# Redesigning a minibinder for a phenazine antibiotic resistance protein

The target is a phenazine antibiotic resistance protein from Pseudomonadota.

Target sequence: MKALNFTILYVSDPAASAAFYQRLLGLPPVEQSATFAMFVLPDGGRLGLWRRDGVRPAATPGSSQSELVLSAASREEVDSCHQQWQQWGINILQQPVSMDFGYTFTAADDDGHRLRVYVYEE

Starting binder: GLPPYSPGRFPSFNAYQRFLIRQHRAGRISNREFKAYLRAALEAGRVRARQTDDPDEVQGLIFFFHEAHIRLRQ

Co-folded model of the target and the binder:
């Protein structure tokens, strides 16, 4: 079963958004730069703020606002998930591919919210 | 000891983190030592994150940080 423990918002200005969330959450970011920021929430989940013009796959203006990151246990689970979602007719934005951080694909729901399935290959 | 992260030796921070995971799994370093090496790599990653605008490198760093923060809590 895939774990949902990382939510990423696409933002125009990560520093401005980090200041907003720091005030709102009462926590400082654990990572912060011009291109992204990250918070670790009390339950251990992570909130990311990713500068929109650097999002990969490229964000669609007006619709791409976020992604939910689902961690898979294996490459085989990523492929099985991909095959099932394709059979269900889910919109696949990026076919399964090996990236520096692991094996991943990206899909979108009917509202344009993205779902990323990945495994951190060891 | 183990080498620190360096771009000439490891192609990415993710490659270095995988290296550390392998050393820990093989019993060559303790959990305490693993976390110490990972914290040092994380700080180097923070420095690199402030220097780079390359979107592909940034994506790699985001997931490096995500994975590192999981493991540092374990």
């Amino acid at each position: 079963m895939k774990a949902l423990n990382f939510t990423i918002l696409y933002v125009s200005d990560p520093a401005a958004s980090a200041a907003f969330y720091q005030r709102l959450l009462g926590l400082p970011p654990v990572e912060q730069s011009a291109t992204f920021a990250m918070f670790v929430l009390p339950d251990g989940g992570r909130l990311g703020l990713w500068r929109r013009d650097g999002v990969r796959p490229a964000a669609t203006p007006g619709s791409s606002q976020s992604e939910l990151v689902l961690s898979a246990a294996s490459r085989e689970e990523v492929d099985s998930c991909h095959q099932q979602w394709q059979q269900w007719g889910i919109n696949i934005l990026q076919q399964p591919v090996s990236m520096d951080f692991g094996y991943t694909f990206t899909a979108a729901d009917d509202d344009g919210h993205r779902l990323r399935v990945y495994v951190y290959e060891e | 000891g183990l080498p620190p992260y360096s771009p000439g030796r490891f192609p990415s921070f993710n490659a270095y983190q995988r290296f550390l995971i392998r050393q820990h799994r093989a019993g060559r370093i303790s959990n305490r030592e693993f976390k110490a090496y990972l914290r040092a790599a994380l700080e180097a990653g923070r420095v690199r994150a402030r220097q780079t605008d390359d979107p592909d490198e940034v994506q790699g760093l985001i997931f490096f940080f995500h994975e590192a923060h999981i493991r540092l809590r374990q």

All structures and outcomes here come from comparing computed predictions, not from measurements.

## 1. What does Gln59Trp do in helix 3?

Gln59Trp is predicted to be neutral, so the starting binder remains the current lead. Glutamine rests against target Trp50 and Phe101 and hydrogen-bonds to the backbone of target Arg56. Tryptophan trades that bond for added packing on target Arg56, Met99 and Arg116, and the effects may cancel.

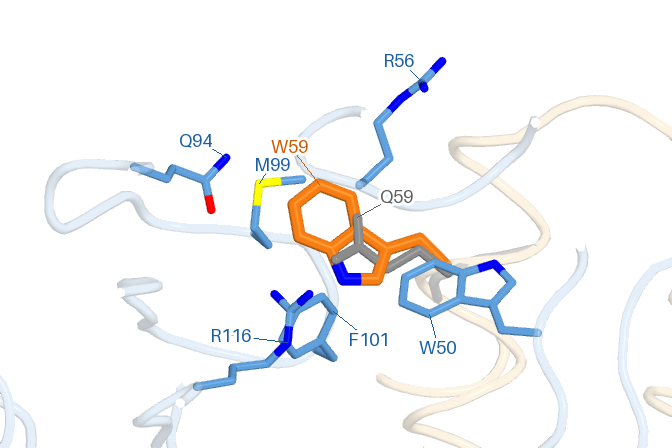
Gln59Trp, with the old side chain gray, the new one orange, and target residues including Trp50, Arg56 and Phe101 blue. Here and below, any dashes link polar atoms that lie close in one sampled model; the text goes by what most predictions agree on, which may be fewer bonds.

## 2. How do Asp53Glu and Ile62Pro fare together?

This mutant ranks about level with the current lead. Glu53, in a binder loop, keeps the salt bridge to target Arg51 and also reaches target Ala34 and Thr35. In helix 3, proline retains isoleucine's contacts with target Phe36 and Trp50 but loses Phe6.

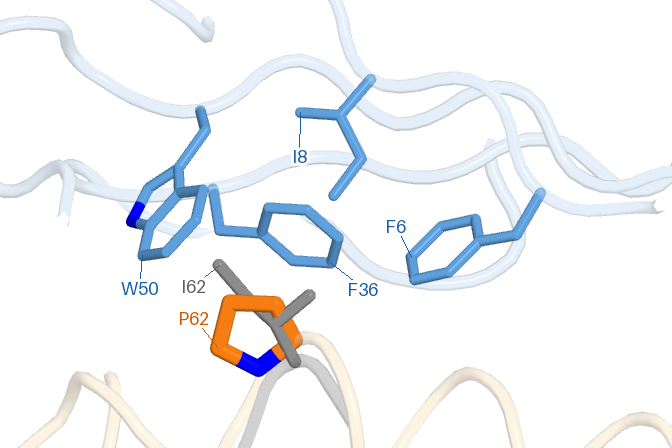
Ile62Pro beside target Phe6, Ile8, Phe36 and Trp50.

## 3. What follows a charge reversal, Glu67Lys?

Predicted binding is essentially unchanged. This helix 3 glutamate hydrogen-bonds to target Tyr118 and lies against both that ring and target Tyr120. Lysine lets go of Tyr118 but forms a salt bridge with target Glu122, which may compensate.

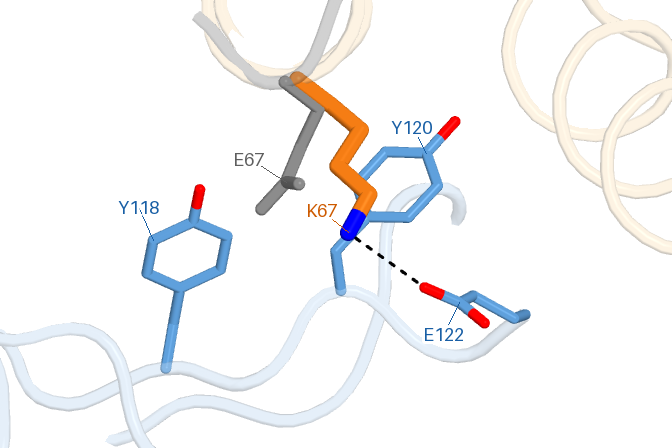
Glu67Lys with target Tyr118, Tyr120 and Glu122.

## 4. Does Ile62Met make a difference?

The replacement is predicted to be neutral. Methionine stays against target Phe36 and Trp50 while exchanging target Phe6 for Ile8. This largely aromatic patch seems to accept several nonpolar shapes.

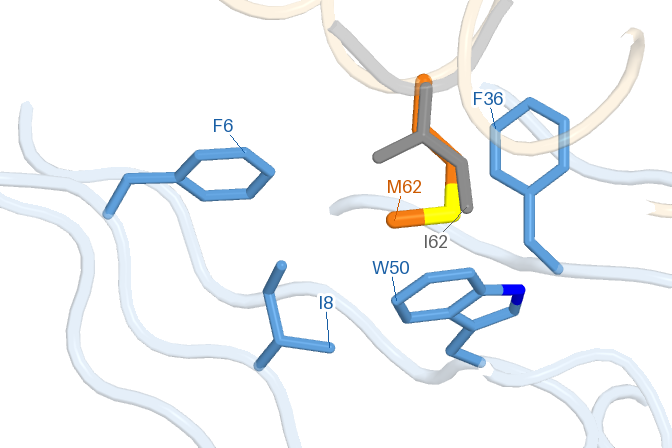
Ile62Met among target Phe6, Ile8, Phe36 and Trp50.

## 5. What happens when Arg18Trp joins Gln59Trp?

The pair is predicted to boost binding, and this mutant becomes the current lead. In helix 1, Trp18 lies along target Tyr120, Glu121 and Glu122 as arginine did, without arginine's hydrogen bonds to the target backbone. Binder Trp59 again spreads its broad ring over target Trp50, Arg56, Met99, Phe101 and Arg116.

Since Gln59Trp alone is neutral, the change at 18 appears to matter, either by itself or in combination. The contacts do not show why.

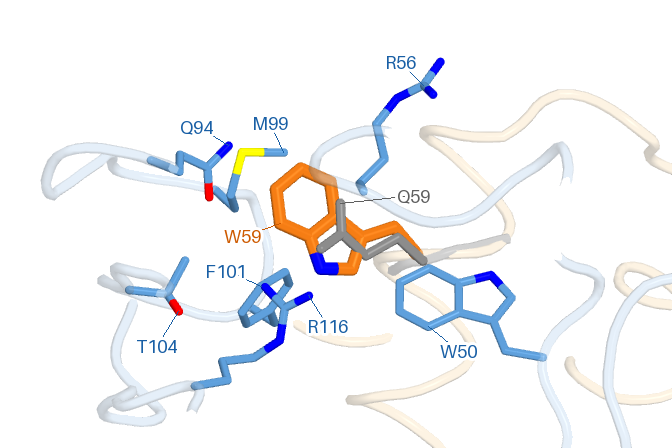
Gln59Trp in the double mutant, with target Trp50, Arg56, Met99, Phe101 and Arg116.

## 6. How does His69Met compare?

His69Met is predicted to diminish binding. Histidine, late in helix 3, touches target Val30 and Val40 and hydrogen-bonds to target Glu31. Methionine adds packing against target Met38 and Arg46 but loses the bond, suggesting that the polar link is worth more than the extra surface.

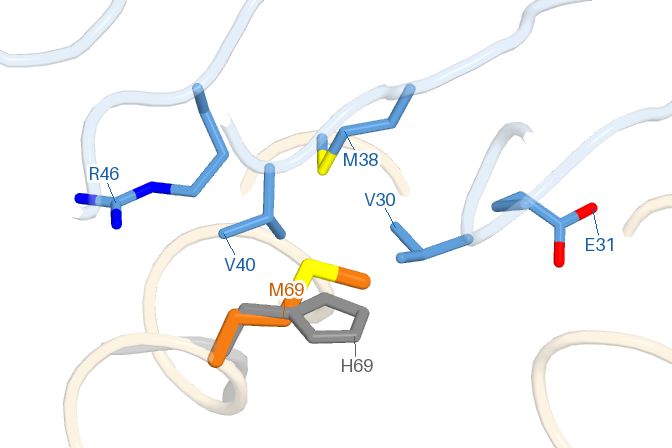
His69Met near target Val30, Glu31, Met38 and Val40.

## 7. What about Gln17Val with Ile70Ser?

The ranking hardly moves. Val17 in helix 1 still touches target Tyr120 but loses glutamine's hydrogen bond to it, while Ser70 in helix 3 swaps packing on target Arg46 for a hydrogen bond. Neither original side chain looks indispensable, though both stay in the current lead.

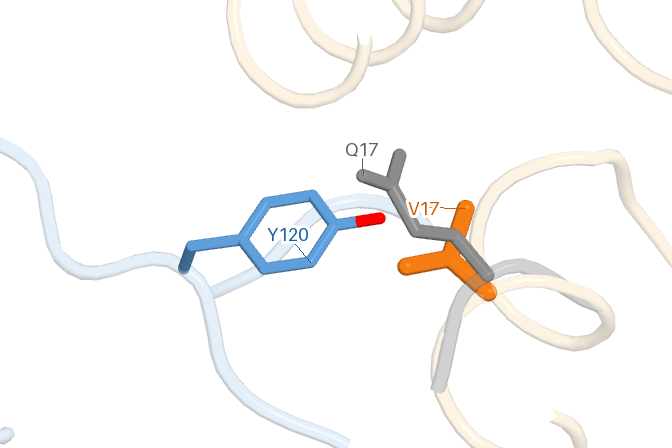
Gln17Val next to target Tyr120.

## 8. Where do Val58Glu and His66Phe leave the design?

These helix 3 replacements together rank lower. Glu58 touches target Thr35 just as valine does. Phe66 keeps histidine's packing and adds target Met38, but cannot make its hydrogen bonds to target Arg46 and Tyr118. Losing them is a plausible cause, although the new charge at 58 could contribute.

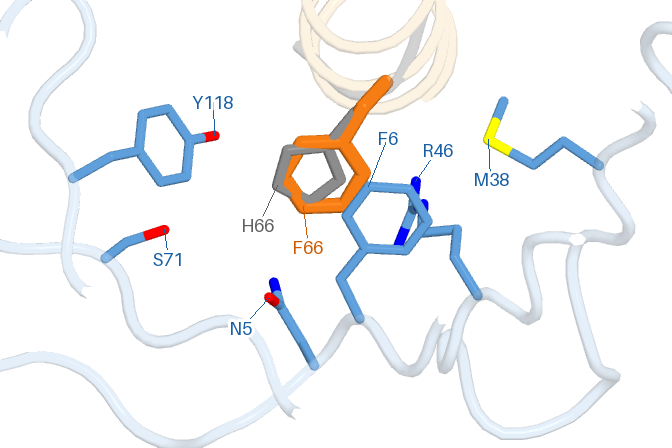
His66Phe among target Phe6, Met38, Arg46 and Tyr118.

## 9. Does the extra length of Asp56Glu matter?

Predicted binding stays about the same. Near the start of helix 3, either acid forms a salt bridge with target Arg56, whose flexible side chain can probably accommodate the additional carbon.

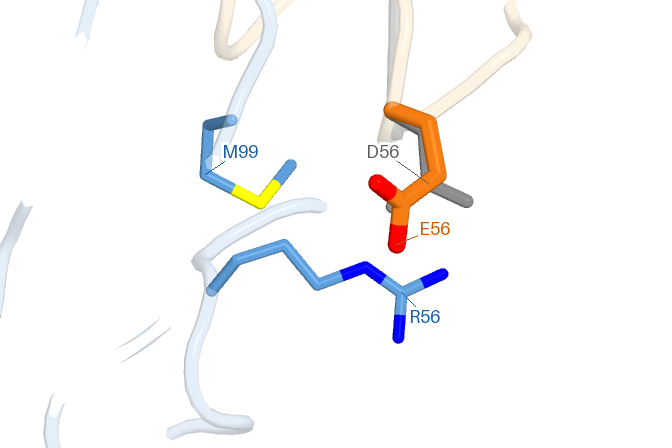
Asp56Glu with target Arg56 and Met99.

## 10. What does Asn14Tyr bring to helix 1?

The replacement is predicted to be neutral. Asparagine hydrogen-bonds to target Asp100 and Tyr120. Tyrosine preserves the packing on those residues and target Phe101, but bonds to the backbone of target Glu121 instead, apparently an even exchange.

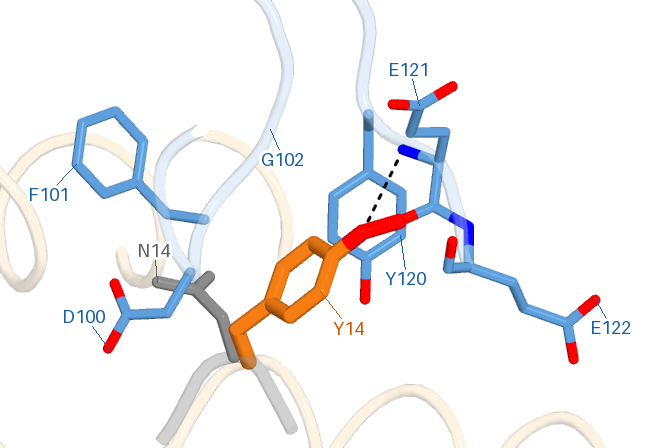
Asn14Tyr beside target Asp100, Phe101, Tyr120 and Glu121.

## 11. What is the effect of Trp18Asn?

This mutant ranks alongside the current lead, which keeps Trp18. The much smaller asparagine touches the same target residues, Tyr120, Glu121 and Glu122. The earlier gain therefore seems not to require a large ring here, and may owe more to removing arginine in the presence of Trp59.

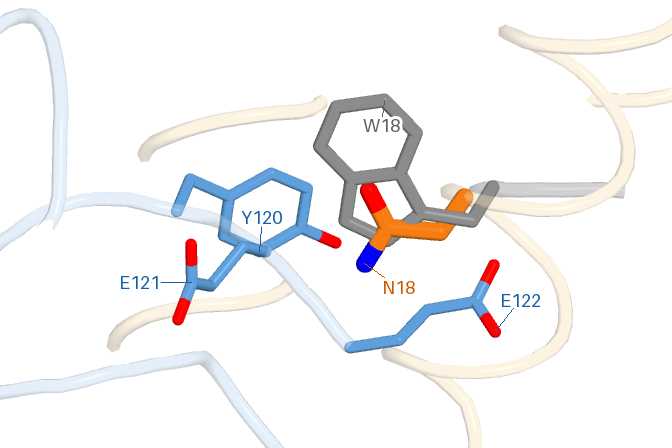
Trp18Asn against target Tyr120, Glu121 and Glu122.

## 12. How does the complex respond to His66Asn?

His66Asn is predicted to stabilize the complex and is carried forward. Asparagine keeps histidine's hydrogen bonds to target Arg46 and Tyr118 and its contact with target Phe6, but no longer presses against the first two. Binder Glu67 also gains packing on Tyr118. A compact amide may satisfy the same polar partners with less crowding.

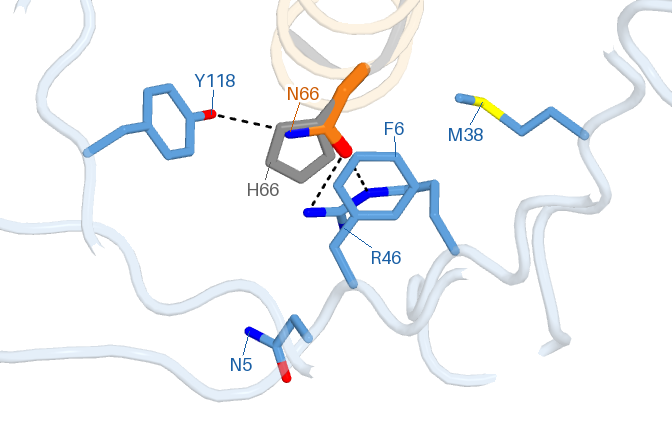
His66Asn with target Phe6, Arg46 and Tyr118.

## 13. What comes of Asn66His plus Glu67Pro?

Predicted binding is far weaker. In the current lead both positions hydrogen-bond to target Tyr118, but this mutant cannot be placed reliably on the target, so its contacts are unknown. His66 is compatible with earlier leads, which points to proline as the main problem. Lacking a backbone amide hydrogen, it probably disrupts helix 3.

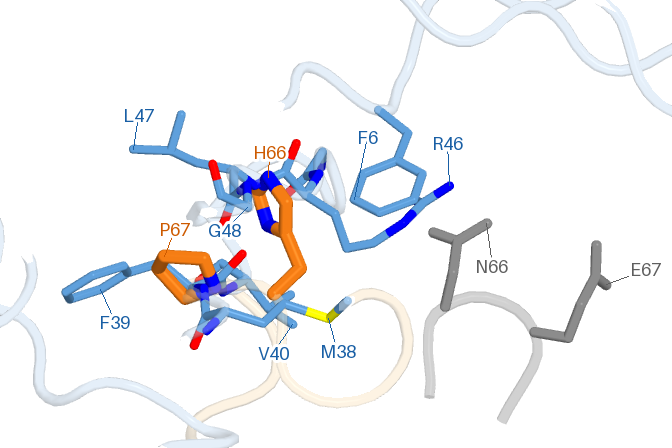
Asn66His and Glu67Pro laid onto the current lead's pose, near target Phe6, Met38, Val40 and Arg46.

## 14. How do Leu42Phe and Glu67Gln combine?

Together they are predicted to be strongly deleterious. Position 42 in helix 2 only grazes the target, at Glu31 before and Val30 after. Gln67 keeps its hydrogen bond to target Tyr118 but stops packing against it, and binder His69 loses its bond to target Glu31. These modest shifts do not readily explain so large a drop, and neither replacement can be singled out.

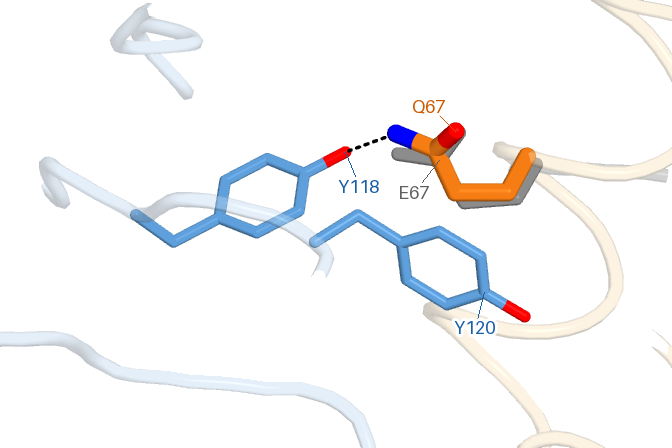
Glu67Gln beside target Tyr118 and Tyr120.

## 15. What changes with His69Tyr?

Predicted binding holds steady, and His69 stays. Tyrosine preserves the hydrogen bond to target Glu31 and adds one to the backbone of target Val30, while the binder's own Arg46 loses its bond to that backbone. Set beside the methionine mutant, this supports the idea that position 69 needs to offer Glu31 a hydrogen bond.

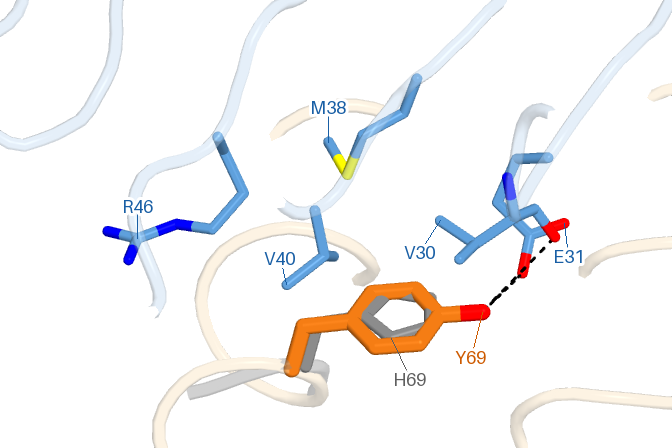
His69Tyr near target Val30, Glu31, Met38 and Val40.

## 16. What does adding a side chain with Gly60Lys do?

Gly60Lys is predicted to be beneficial and joins the current lead. Glycine makes only glancing contact with target Asp100 and Phe101, whereas lysine lies against target Met99 and Asp100. Neighboring binder Trp59 loses its contact with target Arg116.

Lysine may help by filling unused space and bringing positive charge near an acid, although no salt bridge appears. It also favors a helix more than glycine does, which could steady helix 3.

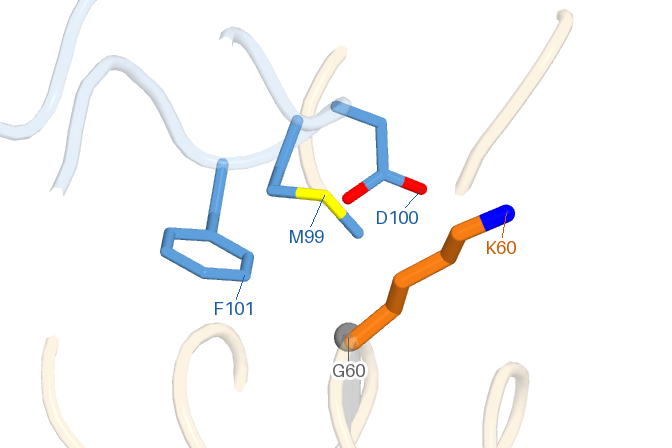
Gly60Lys with target Met99, Asp100 and Phe101.

## 17. Where does Phe63Tyr with Asn66Arg rank?

It ranks far lower than the current lead. Tyr63, in the middle of helix 3, keeps most of phenylalanine's packing and hydrogen-bonds to target Arg116. Arg66 bonds to target Asn5, Ser71 and Tyr118 but loses the link to target Arg46, and binder Phe65 loses contact with target Phe36 and Met38.

A long cation near target Arg46 may be unwelcome, as may a hydroxyl in a mostly nonpolar pocket. Either way, additional hydrogen bonds do not guarantee stronger predicted binding.

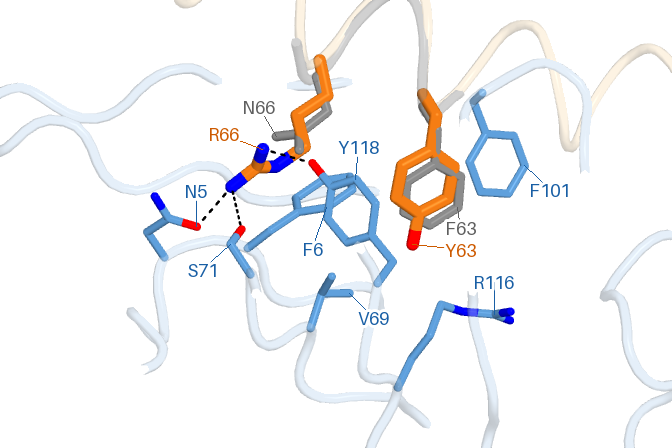
Phe63Tyr and Asn66Arg among target Asn5, Phe6, Ser71, Arg116 and Tyr118.

## 18. What does removing a side chain with Asn66Gly do?

Asn66Gly is predicted to destabilize the complex. Glycine manages a backbone hydrogen bond with target Arg46 but loses the bond to target Tyr118 and the contact with target Phe6. Asparagine's advantage thus seems to combine small size with polar reach, and glycine may also loosen the helix.

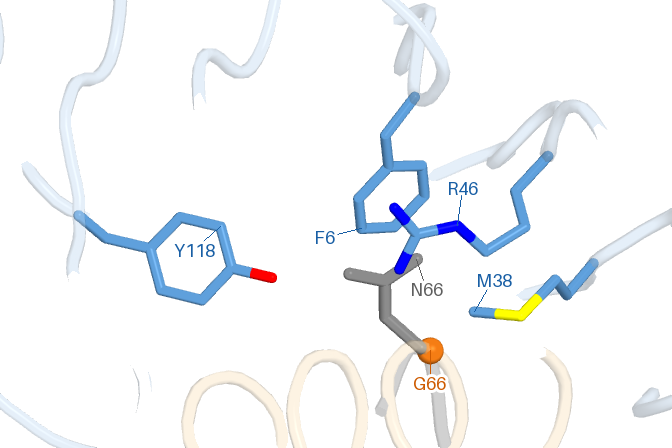
Asn66Gly beside target Phe6, Met38, Arg46 and Tyr118.

## 19. How do Phe63Ala and Glu67Arg perform?

Predicted binding is weaker with this pair. Phe63 nestles among target Phe6, Val69, Phe101, Arg116 and Tyr118, of which alanine reaches only Phe101. Arg67 keeps target Tyr120 but loses Tyr118. Since lysine at 67 is tolerated in the starting binder, the emptied pocket is the likelier cause, though arginine lacks lysine's salt bridge and may share the blame.

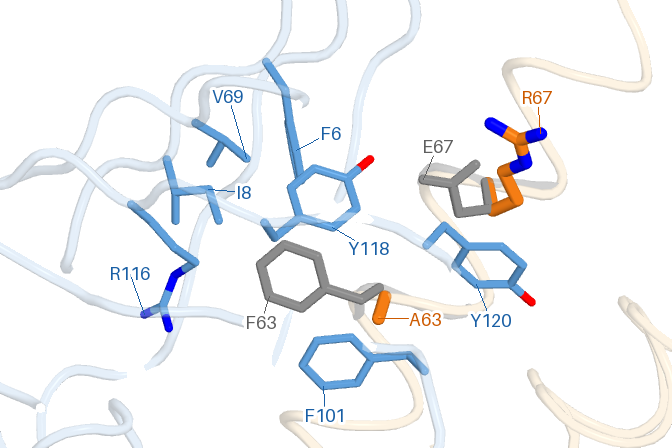
Phe63Ala and Glu67Arg with target Phe6, Val69, Phe101, Tyr118 and Tyr120.

## What does this target want from a binder?

The best design is the mutant from step 16, carrying Arg18Trp, Gln59Trp, Gly60Lys and His66Asn. It ranks far higher than the start, and its interface is predicted with confidence.

Final binder: GLPPYSPGRFPSFNAYQWFLIRQHRAGRISNREFKAYLRAALEAGRVRARQTDDPDEVWKLIFFFNEAHIRLRQ

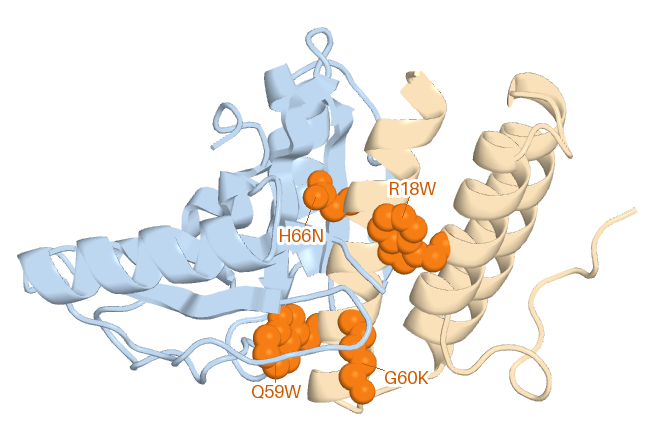
The final complex, with the target pale blue, the binder pale orange and the side chains that differ from the start as orange spheres.

The predictions favor an interface carried mainly by helix 3. Its core is nonpolar: binder Trp59, Ile62 and Phe63 cover target Phe6, Phe36, Trp50 and Phe101, with binder Phe65 against target Met38. Position 62 tolerates other nonpolar shapes, while phenylalanine is the safest choice at 63, though its alternatives appear only in double mutants.

Around that core, the predictions favor well-fitted polar groups: a compact asparagine at 66 for target Arg46 and Tyr118, a hydrogen-bonding ring at 69 for target Glu31, and lysine over glycine at 60 beside target Asp100. Either acid at 56 pairs with target Arg56. Helix 1 covers the region around target Tyr120 and is more permissive, with tryptophan or asparagine serving at 18 alongside Trp59.

The modelled outcomes argue against proline at 67, glycine at 66 and methionine at 69. Less directly, they also discourage bulky residues at 66 and the pairing of Leu42Phe with Glu67Gln.